Side-chain replacements in a minibinder against a LytTR family domain

The target is a LytTR family DNA-binding domain-containing protein from an unclassified Roseobacter, possibly a single domain of it: MPDVVFLRRLPDELGKDLVHVSADGHYLDVATHLGQERILMRFSDALAELDGYEGVRVHRSHWVALDAIVAVEQTGRRVFVILSDGHRVPVSQAHQPALTEHGFQV

The starting binder has 76 residues: GRKVSRIIERAARKQIRVLRSVARNTGVDPALIEELIRNVREAYETNSVELDIRTFFALRAAYQEDVRERRARAAQ

Structure prediction before any mutation:
Amino acid sequence: MPDVVFLRRLPDELGKDLVHVSADGHYLDVATHLGQERILMRFSDALAELDGYEGVRVHRSHWVALDAIVAVEQTGRRVFVILSDGHRVPVSQAHQPALTEHGFQV
Amino acid sequence: GRKVSRIIERAARKQIRVLRSVARNTGVDPALIEELIRNVREAYETNSVELDIRTFFALRAAYQEDVRERRARAAQ
Repeated sequence: MPDVVFLRRLPDELGKDLVHVSADGHYLDVATHLGQERILMRFSDALAELDGYEGVRVHRSHWVALDAIVAVEQTGRRVFVILSDGHRVPVSQAHQPALTEHGFQV
Repeated sequence: GRKVSRIIERAARKQIRVLRSVARNTGVDPALIEELIRNVREAYETNSVELDIRTFFALRAAYQEDVRERRARAAQ
């Protein structure tokens, strides 16, 4: 974990314990256990730099830390993960296998 | 009977590690940290997502207050 390149972009007060990275245009909304920050960066570049952090892309616009998931909800065909900071993040059908590969039941 | 799931267990372990790190490395009241650890364990045992989230934000609020106080002292 100390070699995860993405973490170098965060101010020290955010700590290193990620919750969620989501894309909003050319910006990322980055949430940690200790705070949140908005970074000018492409999501694809962030995914490459998150290599080594225990997390998963769940949607074209969302990456979540595995240990930030507190619930998985299913309503019909729709799947959501509930995160430690209360975010309810959709899991696209294409990314559901990534969750099951990490031991989550969907 | 209580429901226990692997999802909640992993998140609970992480929250406790973060809480302990805050206790070691900041000025946040250790008694508050002990209370929050008890809340994480209770949320885990009762499968309470709501208590988990409340505990998350209680830590964040206390931590951010500590950061503001440290910055105020450093700006003197």

The site combines strands and loops. The binder's first helix lies against target Asp17, His33, Leu66 and Asp67, and the loop preceding it reaches Ile69 and Phe104. Its third helix covers target Glu13, Val19, Thr32 to Gly35 and Ser84 to Gly86. All structures and binding outcomes here are computed, not measured. Each step makes one replacement in the baseline, the best design up to that point.

Step 1. With binder arginine 60 to tyrosine, predicted affinity falls far below the baseline. Arg60 hydrogen-bonds to the backbone of target Thr32 and Gly35 and rests against Leu34 and Gly35. The variant cannot be placed reliably, perhaps because a rigid ring cannot reproduce the reach and multiple hydrogen-bond donors of arginine.

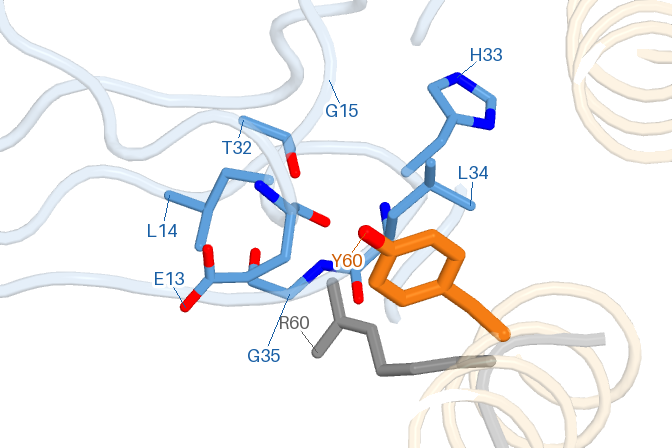
Arginine 60 to tyrosine, overlaid on the baseline pose near target Thr32, Leu34 and Gly35, with the old side chain gray, the new one orange and target residues blue. Throughout, dashed lines are the polar contacts of just the one model drawn; a bond that most other predictions lack is treated as absent in the text.

Step 2. On changing binder arginine 10 to glutamate, modelled binding drops. Arg10 lies against target Leu66 and Asp67, whereas Glu10 finds no stable contact, plausibly because Asp67 repels it. Binder Lys3 and Val4 gain contacts around target Glu101 to Gly103, but binder Arg60 loses its hydrogen bond to Gly35.

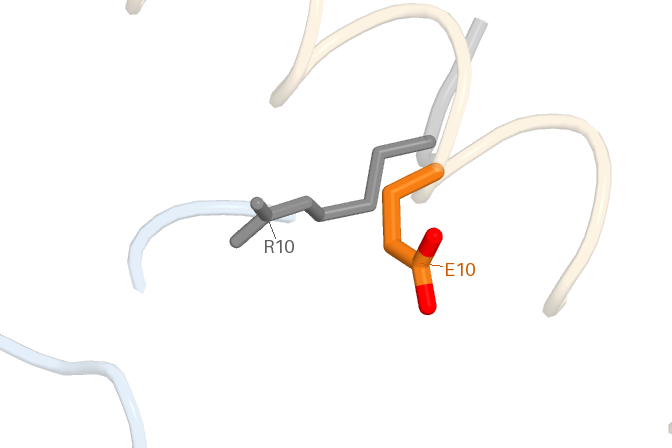
Arginine 10 to glutamate, with the old binder overlaid on the new pose and no target residue close enough to draw.

Step 3. Binder isoleucine 7 to valine is predicted to improve binding. Ile7 sits against target Ile69 and Phe104, while Val7 only grazes Val70. The benefit seems to arise earlier in the loop: binder Lys3 and Ser5 form backbone hydrogen bonds with target Gln74 and Val72, and Val4 meets Glu73. The smaller side chain may free the loop to pair with this target strand. This design becomes the baseline.

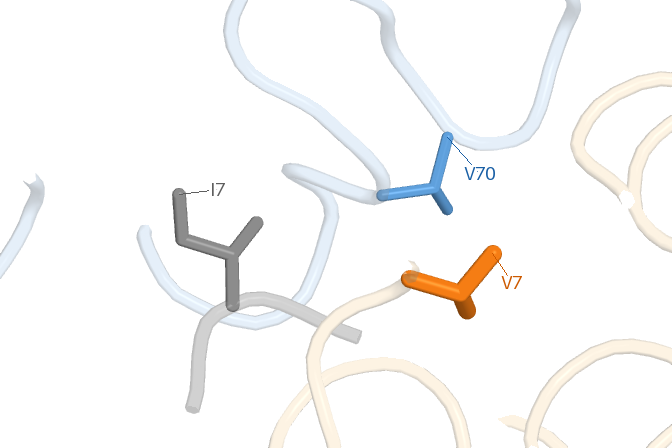
Isoleucine 7 to valine beside target Val70, with the old binder overlaid on the new pose.

Step 4. After binder leucine 59 to lysine, computed binding deteriorates sharply. Leu59, in the third helix, only brushes target Leu34, and the variant has no dependable pose. So slight a contact does not explain the loss, though a charge here might disturb the binder's own packing.

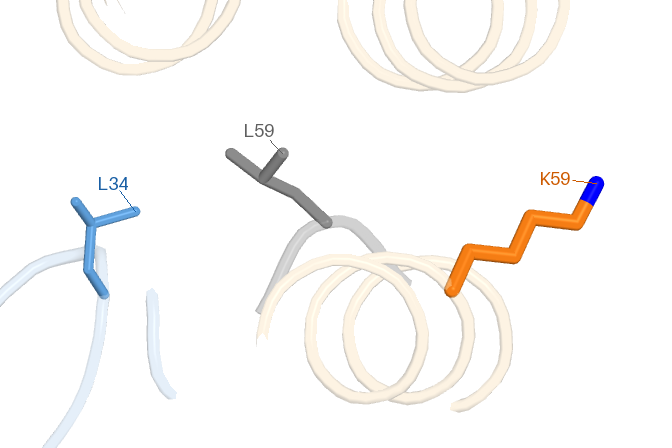
Leucine 59 to lysine, overlaid on the baseline pose near target Leu34.

Step 5. With binder arginine 10 to histidine, expected affinity is greatly diminished. His10 loses target Leu66 and scarcely reaches Asp67. Binder Lys3, Val7 and Ala11 gain contacts with target Gly103, Phe104 and Asp67, respectively, but the strand pairing from step 3 disappears. Together with step 2, this suggests that the position prefers a long, positive side chain.

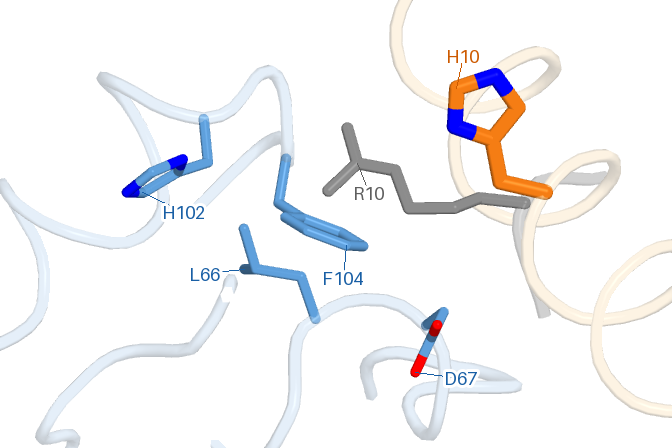
Arginine 10 to histidine, near target Leu66, Asp67, His102 and Phe104.

Step 6. On changing binder glutamine 15 to asparagine, modelled binding drops steeply. Both residues hydrogen-bond to target His33, but the pose shifts: binder Val7 moves onto target Phe104 and the pairing with Val72 and Gln74 is lost. Keeping the bond with a shorter side chain may pull the first helix out of position.

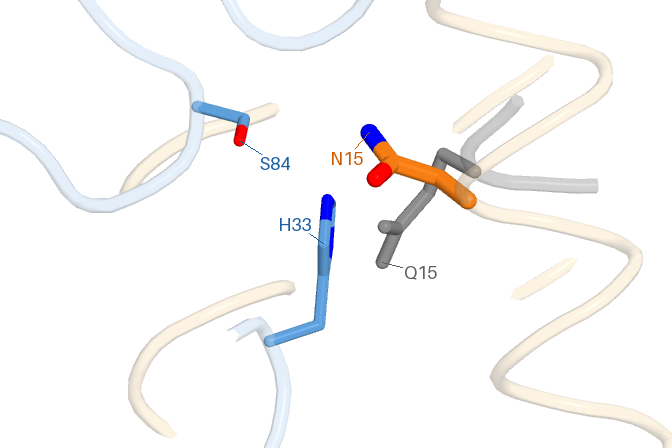
Glutamine 15 to asparagine, near target His33 and Ser84.

Step 7. Binder alanine 11 to valine is predicted to impair binding severely. Val11 keeps the contact with target Val70 and adds Asp67, and binder Lys14 gains a hydrogen bond to the backbone of target Leu18. However, binder Ile8 loses its backbone bond and packing with Val70, and Ser5 loses a bond to Val72. The added bulk probably wedges the loop away from the strand.

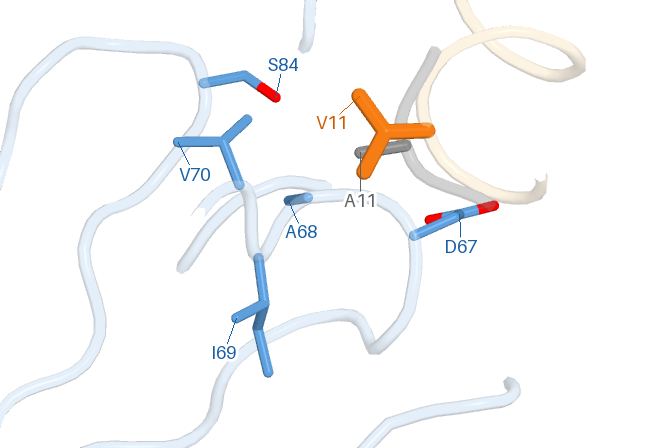
Alanine 11 to valine, near target Asp67, Ile69 and Val70.

Step 8. After binder isoleucine 53 to leucine, computed binding deteriorates greatly. Ile53 presses against target Gly86, and the variant's placement is uncertain. The two residues differ only in branching, so a close shape fit against the exposed glycine backbone may matter more than hydrophobicity alone.

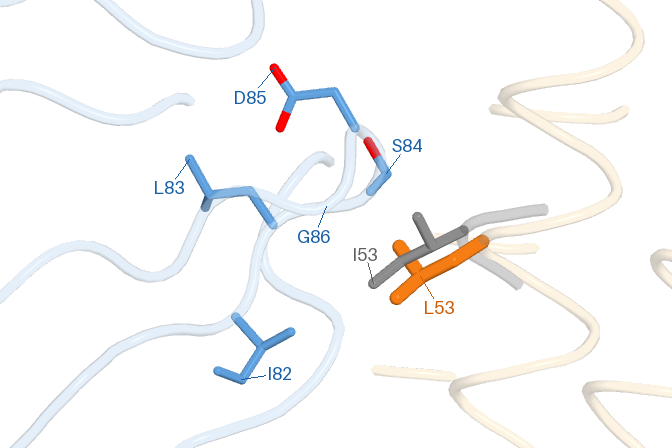
Isoleucine 53 to leucine, near target Ile82 to Gly86.

Step 9. With binder tyrosine 63 to phenylalanine, predicted affinity is far below the baseline. Tyr63 lies against target Glu13 and Leu34 and hydrogen-bonds to the Glu13 backbone. The replacement removes the hydroxyl, but no trustworthy pose emerges to show whether that bond accounts for the loss.

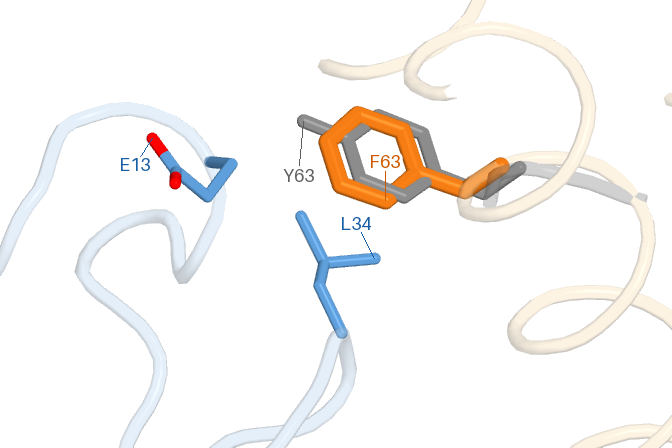
Tyrosine 63 to phenylalanine, near target Glu13 and Leu34.

Step 10. On changing binder glutamine 15 to methionine, modelled binding falls heavily. Methionine has similar length but lacks the amide that bonds to target His33, and the variant's position is unresolved. With step 6, this suggests that both reach and polarity matter here.

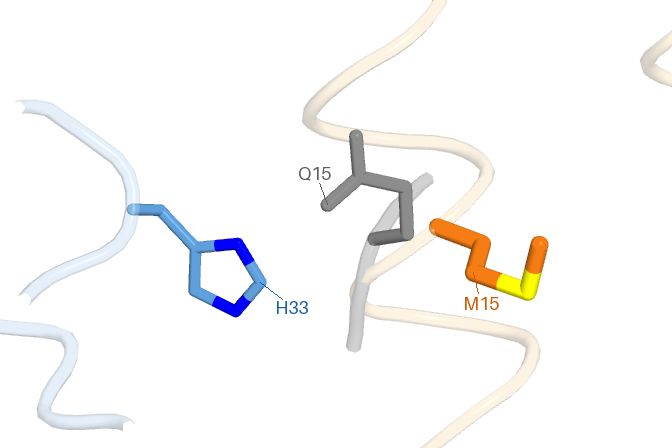
Glutamine 15 to methionine, near target His33.

Step 11. Binder isoleucine 8 to threonine is predicted to improve binding. Thr8 gives up target Phe104, retains the backbone bond and packing with Val70, and adds a hydrogen bond to the Ile69 backbone. Binder Ser5 now rests on target Val72, and binder Val7 and Val49 on Val70. Threonine keeps a strand-favoring branched shape while adding a hydroxyl, which likely seats the loop more closely. This design becomes the baseline.

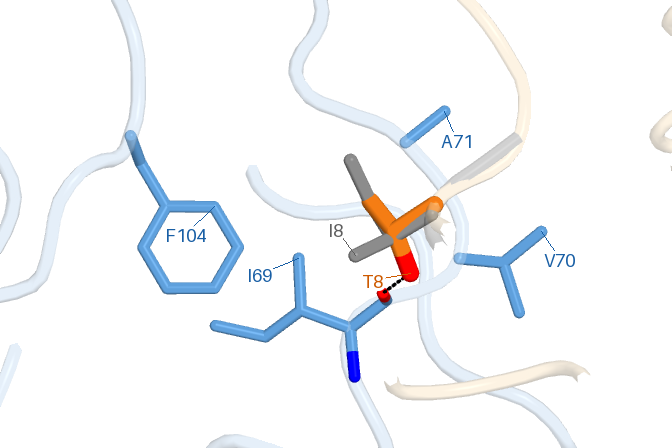
Isoleucine 8 to threonine, near target Ile69, Val70, Ala71 and Phe104.

Step 12. After binder tyrosine 63 to phenylalanine, now alongside Thr8, computed binding remains comparable. The ring still contacts target Glu13 and Leu34, without the hydrogen bond. The contrast with step 9 suggests that a better-anchored loop makes this bond dispensable. The baseline keeps Tyr63.

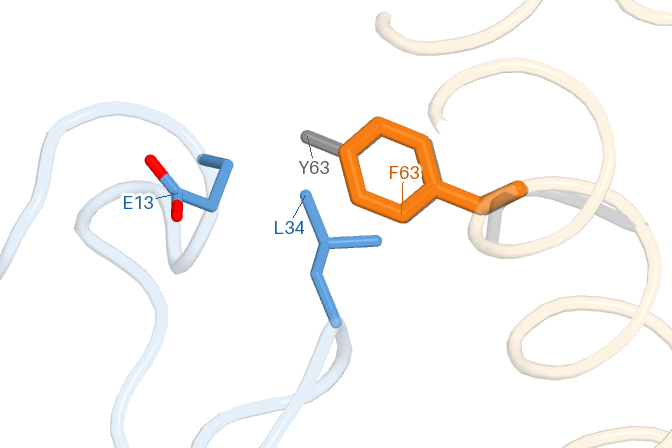
Tyrosine 63 to phenylalanine, with target Glu13 and Leu34 drawn.

Step 13. With binder aspartate 52 to asparagine, predicted affinity is retained. Both side chains lie against target Val70 from the third helix, so size seems to matter more than charge. Asp52 stays.

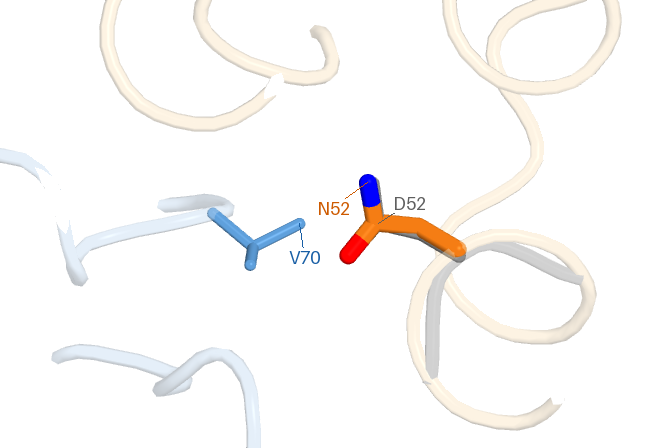
Aspartate 52 to asparagine, beside target Val70.

Step 14. On changing binder phenylalanine 56 to methionine, modelled binding holds steady. Phe56 spans target Val19, His33, Ser84 and Asp85, while Met56 only skims His33 and Ser84. Binder Gln15 gains a hydrogen bond to target Ser84, and binder Val49 and Ile53 reach Ile82. These gains may offset the loss of the ring and of contacts from binder Thr8, Arg17 and Phe57 to target Val70, Asp67 and Asp85, respectively. Phe56 is kept.

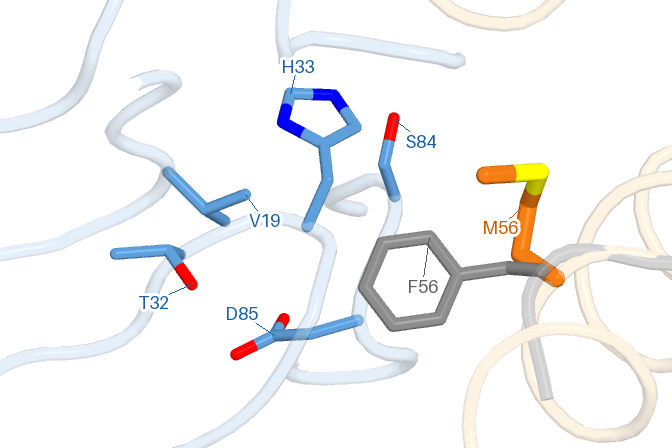
Phenylalanine 56 to methionine, near target Val19, His33, Ser84 and Asp85.

Step 15. Binder arginine 10 to lysine is predicted to have no appreciable effect on binding. Lys10 preserves the contacts with target Leu66 and Asp67. Unlike glutamate and histidine, it is both long and positive, which probably explains the tolerance. The baseline retains Arg10.

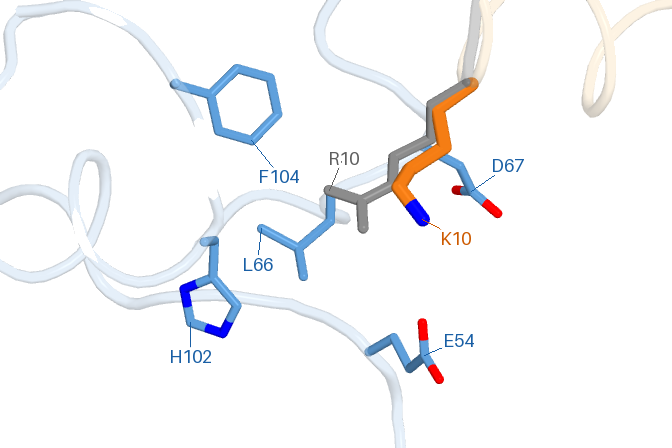
Arginine 10 to lysine, near target Leu66, Asp67, His102 and Phe104.

Step 16. After binder phenylalanine 57 to lysine, computed binding stays about level. Phe57 rests on target Asp85, whereas Lys57 hardly reaches it and forms no salt bridge despite the opposite charge. Binder Arg60 also loses its bond to target Gly35. Neither lost contact seems essential here, and the replacement is not adopted.

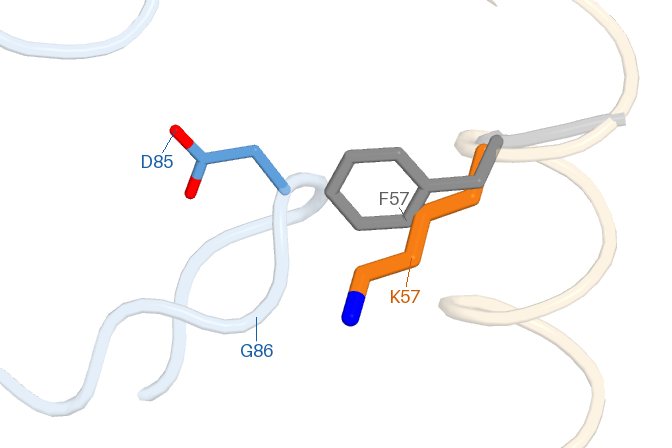
Phenylalanine 57 to lysine, near target Asp85 and Gly86.

The best design comes from step 11 and carries isoleucine 7 to valine and isoleucine 8 to threonine. It is predicted to bind far better than the starting binder, with a confidently modelled interface.

Final sequence: GRKVSRVTERAARKQIRVLRSVARNTGVDPALIEELIRNVREAYETNSVELDIRTFFALRAAYQEDVRERRARAAQ

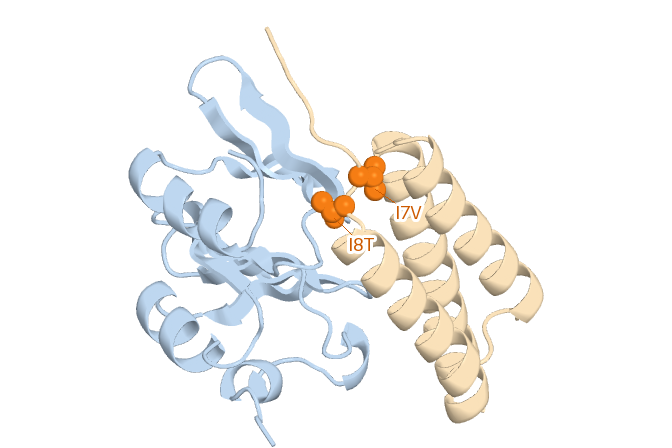
The final complex, with the target pale blue, the binder pale orange and the side chains that differ from the start as orange spheres.

The predictions favor a binder whose N-terminal loop pairs, backbone to backbone, with the target strand from Val70 to Gln74. This is best served by valine at binder position 7, threonine at 8 and a small alanine at 11. In the first helix, they favor arginine or lysine at 10 beside target Leu66 and Asp67, and glutamine at 15 for His33. Binder Lys14 and Arg17 supply salt bridges in the acidic patch of target Asp17 and Asp67, although neither is varied here.

In the third helix, the predictions favor binder Ile53 against target Gly86, leucine at 59, Arg60 against the backbone of target Thr32 and Gly35, and an aromatic ring at 63, with tyrosine the safer choice. With Thr8 present, they tolerate Asn52, Met56 or Lys57 individually, without gain. They disfavor glutamate or histidine at 10, added bulk at 11, a shorter or nonpolar residue at 15, leucine at 53, lysine at 59 and tyrosine at 60.